User: The target is a GIY-YIG domain-containing protein from Bacteroidales: MRKGAFLNLYDEDKLYDIIYYHNPSHWIDNKIDDLNPISDEARWSEEIKYYEGGVISESIKNLPTNTGGIYMFYLKGINLPFIEKYVVYIGRCHYSEGRQHIRKRAKEYDSDESRTDIVRMKKYWKDYLFYRYYPETNNEQIDKDEVALIRAIRPPFNSEIPDKLDVQPTEKAF

The starting design is a 66-residue minibinder: EITALEALGRFLNPDEAERVLREIEERVGREVAGYAAMPVLIAASKTDDEEELLRIAERIIDRFAQ

Structure prediction before any mutation:
Amino acid sequence: MRKGAFLNLYDEDKLYDIIYYHNPSHWIDNKIDDLNPISDEARWSEEIKYYEGGVISESIKNLPTNTGGIYMFYLKGINLPFIEKYVVYIGRCHYSEGRQHIRKRAKEYDSDESRTDIVRMKKYWKDYLFYRYYPETNNEQIDKDEVALIRAIRPPFNSEIPDKLDVQPTEKAF
Amino acid sequence: EITALEALGRFLNPDEAERVLREIEERVGREVAGYAAMPVLIAASKTDDEEELLRIAERIIDRFAQ
């Protein structure tokens, strides 16, 4: 039985570094070179609460339709010392005009009842889910950025961690 | 907002939830306890098996105690 990325993360010697990789400023400070293309904090969206009043927030409903990109789901509002946010899932959205964009993809997570990890993430953490995205329209770059970010953070609700791809892994990601 | 004890209590009986939280603080120290508690809470949301959760929690606590 596989437990996905979560168990693999905690079987490795990188537990303390993962907390510092939740923000682009920490990626720059720790020289995670594979993340350089997405390390511009100003390009990342503002923090968006995913659910408000039991439904997806107006900010999610009003996401841009002229871009794809990569995005993070993370938790806030859990009363623990020293933990402000915890990234739990990373995904990407290709861009094609009139068909694929970040707004459509973000809304699909609310209706998803088929992916076990997404269903459990929503079931147990609904009121704590926050969302940020990095806009991008180059689909090849989007694929590279997602692989790099998932490898660097290894979010617990991603069911698989990308294996040996054409993207060069950073030596100091973990 | 909820406390770590309340969150763990959703997946463990009250005695086990308190024991796990106390063991985290005792073994990793108060400075690191928040870092260790969050992964345990995440594990609790990914399994329905209390014995599996306790085994995973032990591994997490050991890694943070190093």

How does it sit on the target?

Expert: Its third helix lies across a largely hydrophobic surface. Binder Y35 and M38 meet the target's I78–Y86 stretch, while I42 rests among target F6, Y86, W125, P156 and F157. Binder S45 hydrogen-bonds to target R120 and W125, and binder K46 and D48 form salt bridges with target D117 and R120, respectively. The fourth helix meets the target's N-terminal region. All structures and effects on binding here are computed, not measured.

User: What does E31R/P39H do?

Expert: This mutant scores below its parent, the starting design. R31 leans more fully on target F82 than the glutamate does, and H39 trades proline's contact with target F6 for a hydrogen bond to Y86. The binder also sits differently, and neither mutation can be blamed alone.

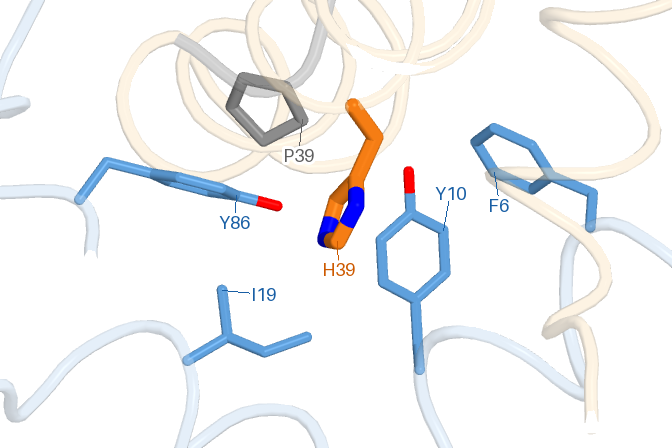
P39H is shown with the old side chain gray, the new one orange, and target F6, Y10, I19 and Y86 blue. Here and below, any dashes link polar atoms that lie close in one sampled model; some don't hold up in repeat predictions, and the text doesn't count them.

User: And K46R?

Expert: It scores far below the parent. Besides pairing with target D117, the lysine lies against F6 and F157 and hydrogen-bonds to the P156 backbone. The mutant cannot be placed reliably. Arginine keeps the charge, so its broader tip may be the difficulty.

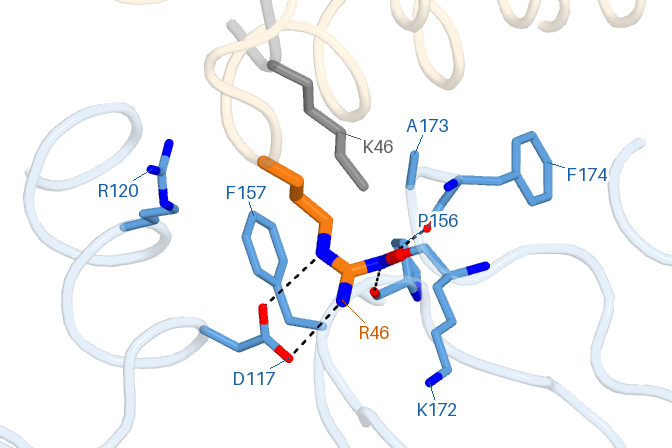
K46R is shown near target D117, R120, P156 and F157.

User: What about V32R?

Expert: V32R scores above the parent and is carried forward. Neither side chain at this third-helix position holds a steady target contact, but the binder shifts: its I2 reaches target I78, I56 reaches target L9, and R63 forms a salt bridge with target E12. The benefit seems indirect.

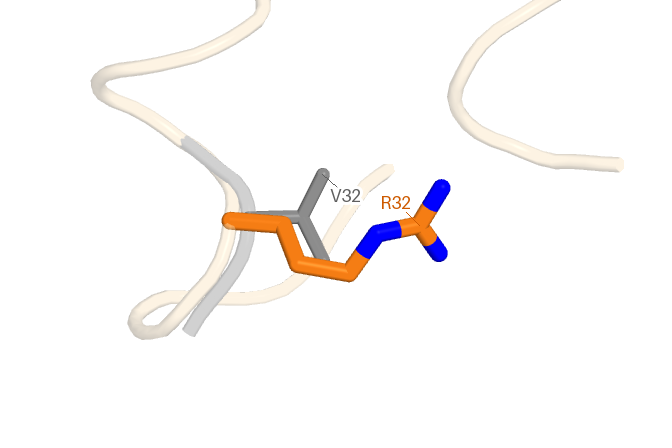
V32R is shown with the old binder overlaid on the new pose and no target residue close enough to draw.

User: How does K46E/F64L fare?

Expert: It scores far below the new parent, with no dependable placement. In the parent, K46 pairs with target D117, and F64 in the fourth helix touches target I19. Glutamate would probably repel D117, though the smaller L64 may also contribute.

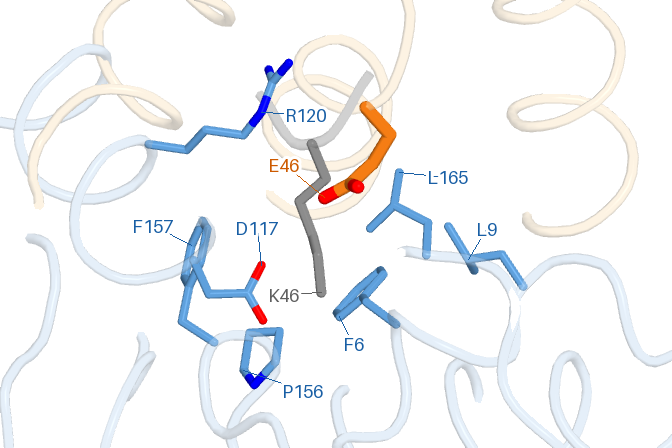
K46E is overlaid on the earlier pose, near target F6, D117, P156 and F157.

User: What happens with Y35F/M38F?

Expert: The pair scores below the parent. F35 keeps target F82 but loses I83, while F38 adds target L75 and I83 to methionine's I78, L80 and Y86. Elsewhere, binder I42 leaves target F6 and I56 leaves target L9. A rigid ring at 38 may improve local packing at the expense of the wider fit.

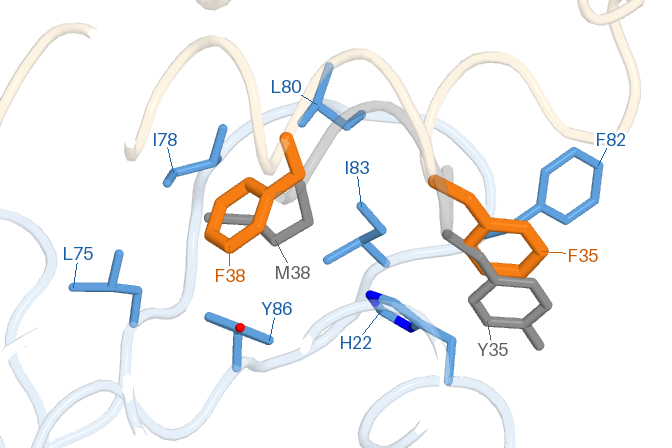
Y35F/M38F is shown among target L75, I78, L80, F82, I83 and Y86.

User: And D48L?

Expert: This one scores far below the parent. D48, in the loop after the third helix, forms a salt bridge with target R120. Leucine manages only a backbone hydrogen bond to it, and the binder adopts another pose. The charge pair likely helps anchor this end.

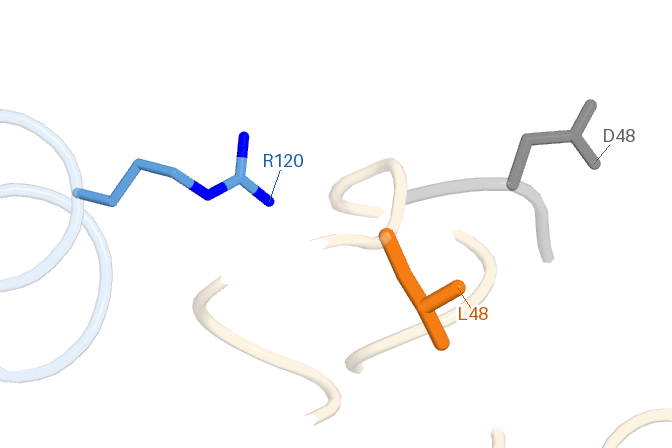
D48L is shown beside target R120, with the old binder overlaid on the new pose.

User: What does F11D/R63K do?

Expert: It scores below the parent. In the first helix, aspartate gives up phenylalanine's contact with target Y124, and binder R10 loses its hydrogen bond to that tyrosine's backbone. K63 touches target E12 and L15 but lacks arginine's salt bridge to E12. Either mutation could be costly, even though binder Y35 gains target I19.

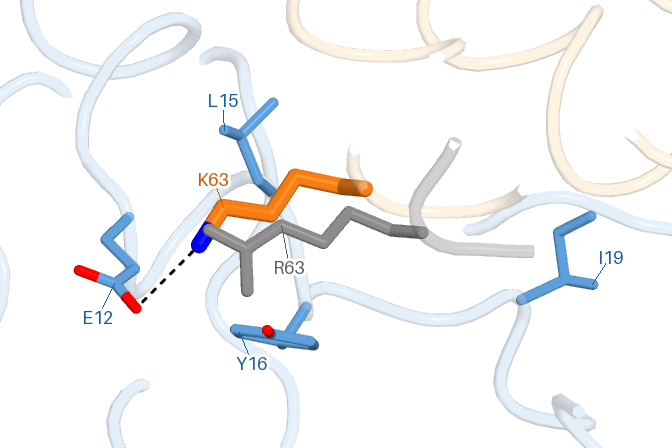
R63K is shown with target E12, L15, Y16 and I19.

User: How about R32V/I56R?

Expert: The mutant scores far below the parent. The restored V32 only grazes target Y16, R56 in the fourth helix loses isoleucine's hydrophobic contact with target L9, and the pose changes. Because this also undoes a favorable mutation, the share due to I56R is unclear.

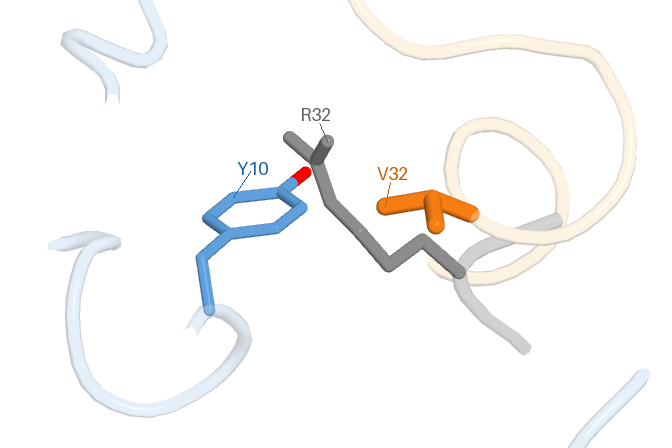
R32V is shown with target Y10.

User: And Y35K/A37Q?

Expert: That scores far below the parent. Y35 rests on target F82 and I83, and A37 on target L80, whereas their replacements only skim this loop as the binder shifts. Charged and polar side chains probably suit such a greasy patch poorly.

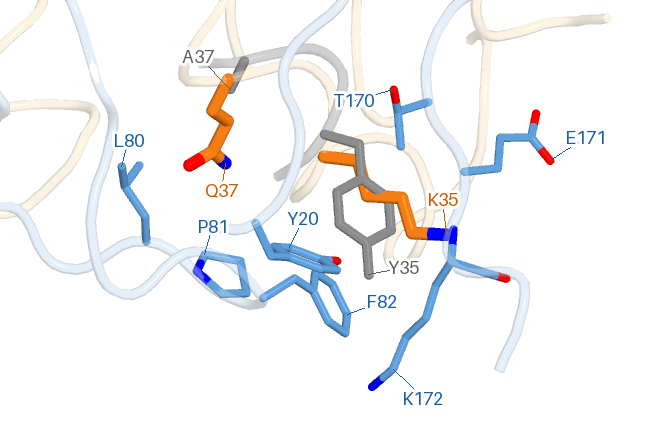
Y35K/A37Q is shown near target Y20, L80, P81 and F82, with the old binder overlaid on the new pose.

User: What comes of E52L?

Expert: E52L scores below the parent. Neither residue at this fourth-helix position consistently touches the target. The binder settles differently, but the local contacts do not explain why.

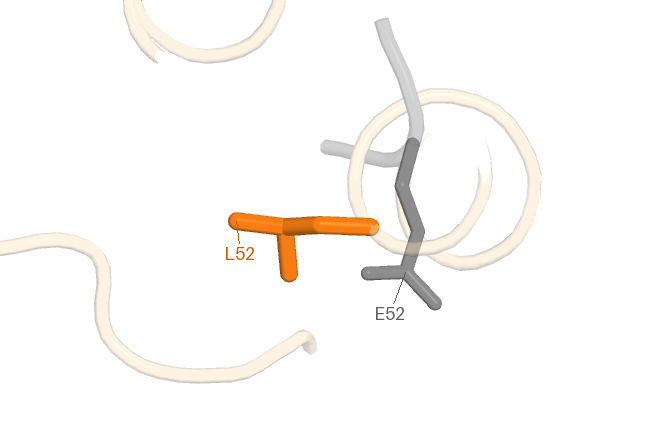
E52L is shown with the old binder overlaid on the new pose and no target residue within drawing range.

User: What does K46R do with R32 in place?

Expert: Again it scores far below the parent. Here arginine keeps the salt bridge to target D117, the hydrogen bond to P156 and the contact with F157, but lacks lysine's packing against target F6 and L7. This suggests that shape matters as well as charge.

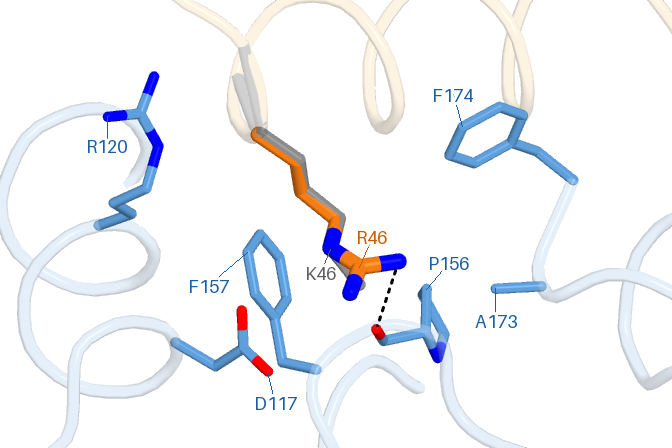
K46R is shown near target D117, R120, P156 and F157, with the old binder overlaid on the new pose.

User: And S45M/E52M?

Expert: The pair scores far below the parent, and its position on the target is uncertain. S45 fits against target Y124 and W125 and hydrogen-bonds to W125, while E52 has no regular partner. Methionine at 45 removes the hydroxyl and may be too bulky, although its effect is not isolated.

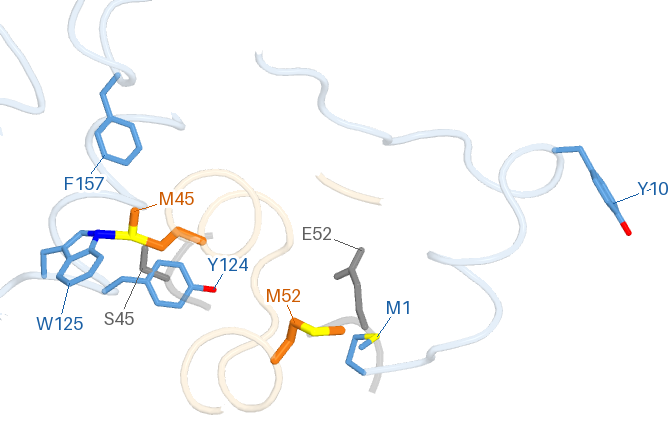
S45M/E52M is shown with target Y10, Y124, W125 and F157.

User: How does Y35M/M38V do?

Expert: It scores far below the parent. M35 leaves target F82 and I83 and merely brushes I18. The shorter V38 touches target I83 and Y86 but no longer reaches I78 or L80. The binder shifts, losing the salt bridge from R63 to target E12. Thinner coverage of the hydrophobic loop is a plausible cause.

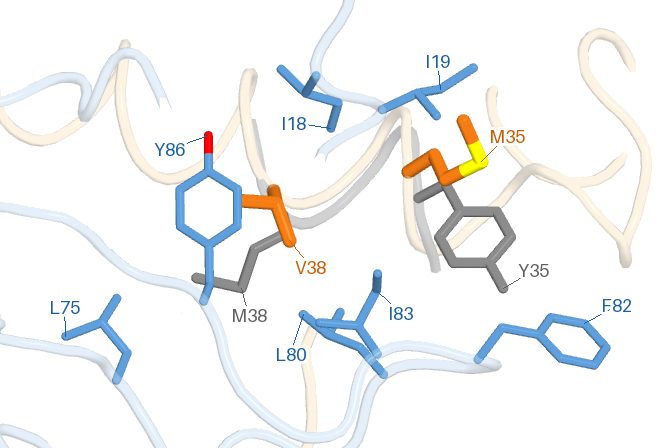
Y35M/M38V is shown among target I18, L80, F82, I83 and Y86.

User: What about S45L/I56L?

Expert: This mutant scores far below the parent and has no trustworthy pose. I56L reshapes the side chain that meets target L9, while S45L puts bulk where serine hydrogen-bonds to target W125. As with methionine, crowding at 45 seems likely, but a second mutation again clouds the comparison.

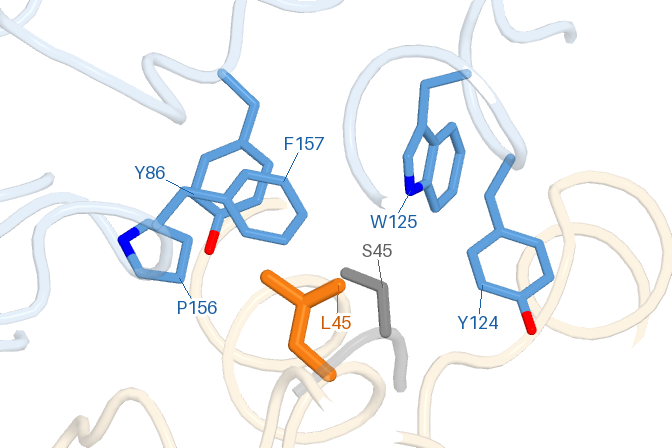
S45L is shown with target Y86, Y124, W125, P156 and F157.

User: And I60A?

Expert: I60A scores far below the parent, with no reliable placement. I60 has only a glancing contact with target I19, which hardly explains the drop. It may instead brace the fourth helix against the rest of the binder.

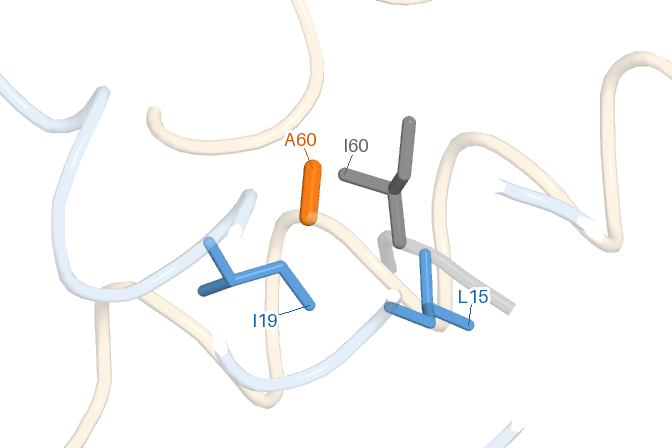
I60A is overlaid on the earlier pose, beside target L15 and I19.

User: What does P39H do by itself?

Expert: Alone, it scores far below the parent. The compact proline sits against target F6, and the histidine mutant cannot be positioned with confidence. Its aromatic ring may fit poorly in the middle of the interface.

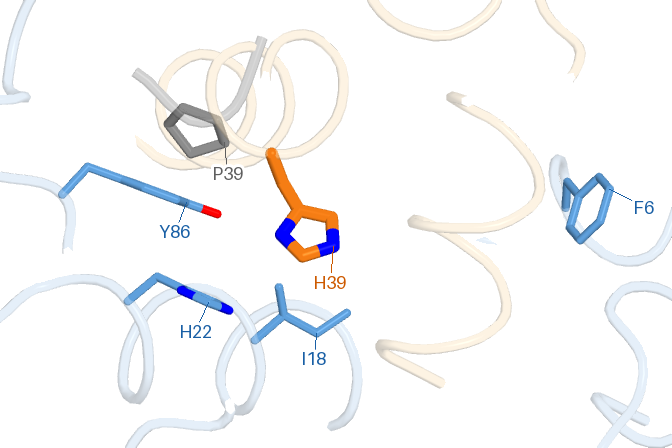
P39H is shown with target F6, I18, H22 and Y86.

User: And E31R/P39Q?

Expert: This pair scores above the parent, and both mutations are carried forward alongside V32R. R31 touches target F82 as E31 does, while Q39 gives up target F6 and lightly brushes Y86. The binder shifts, so Y35 exchanges target F82 for I18, F64 gains target L15, and I42 loses target F6 and W125. Flexible glutamine may permit a seating that histidine does not, but neither mutation can take sole credit.

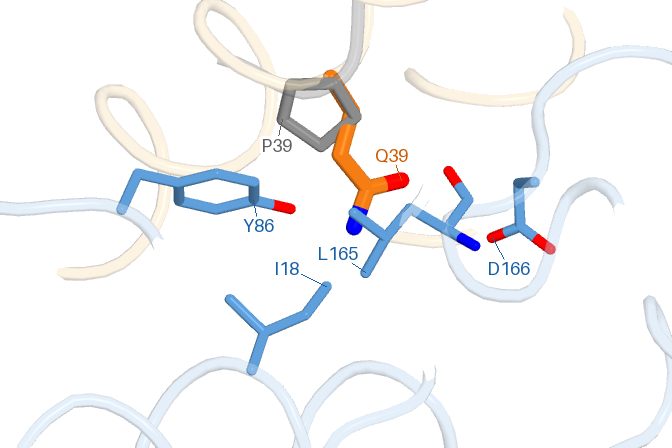
P39Q is shown near target I18 and Y86, with the old binder overlaid on the new pose.

User: What happens with E18R/Y35L?

Expert: It scores about level with the new parent, which is retained. Binder position 18, in the second helix, makes no lasting contact either way. L35 keeps target I18 and I83, loses tyrosine's hydrogen bond to H22 and adds Y86, while binder M38 loses target I83. In this pose, hydrophobic packing at 35 appears sufficient without a ring.

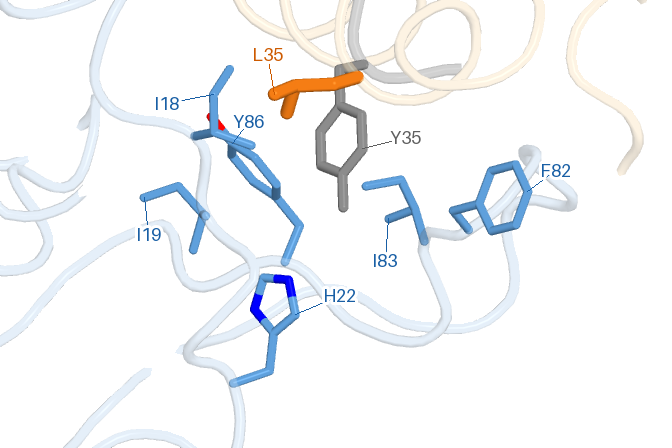
Y35L is shown among target I18, H22, I83 and Y86.

User: Which design is best overall?

Expert: E31R/V32R/P39Q scores far above the starting design and has a confidently predicted interface: EITALEALGRFLNPDEAERVLREIEERVGRRRAGYAAMQVLIAASKTDDEEELLRIAERIIDRFAQ

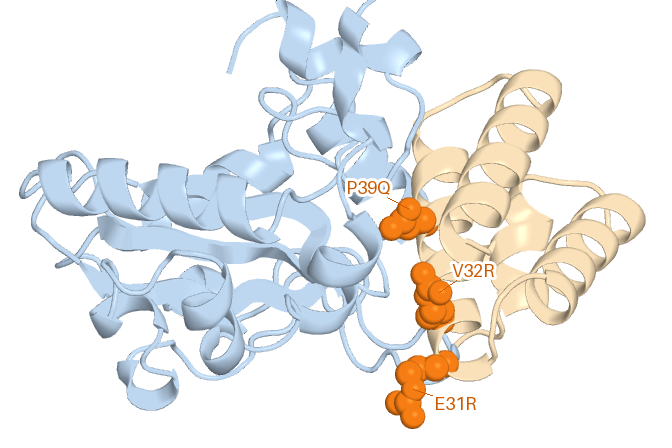
The final complex is shown with the target pale blue, the binder pale orange, and the E31R/V32R/P39Q side chains as orange spheres.

User: So what does this target want from a binder?

Expert: The predictions favor a hydrophobic helix face with a precise polar anchor at one end. The anchor is lysine at binder 46 for target D117 and P156, aspartate at 48 for target R120, and probably a small serine at 45 for target W125. Along the face, tyrosine or leucine at 35 covers target I18 and I83, M38 spans target I78 to Y86, and the unvaried L41 and I42 meet target aromatics. At the edges, binder I2 pairs its backbone with target G77 and N79, F11 meets target Y124, and R63 and F64 meet target Y10 and L15.

They also favor arginine at 32, which lies against target L15 in the final model, and R31 together with Q39, apparently for how they seat the binder. They disfavor arginine at 46, leucine at 48 or 52, histidine at 39 and alanine at 60. Less certainly, since the evidence comes from paired mutations, they argue against bulk at 45, negative charge at 46, and lysine at 35 with glutamine at 37 facing the target's hydrophobic loop.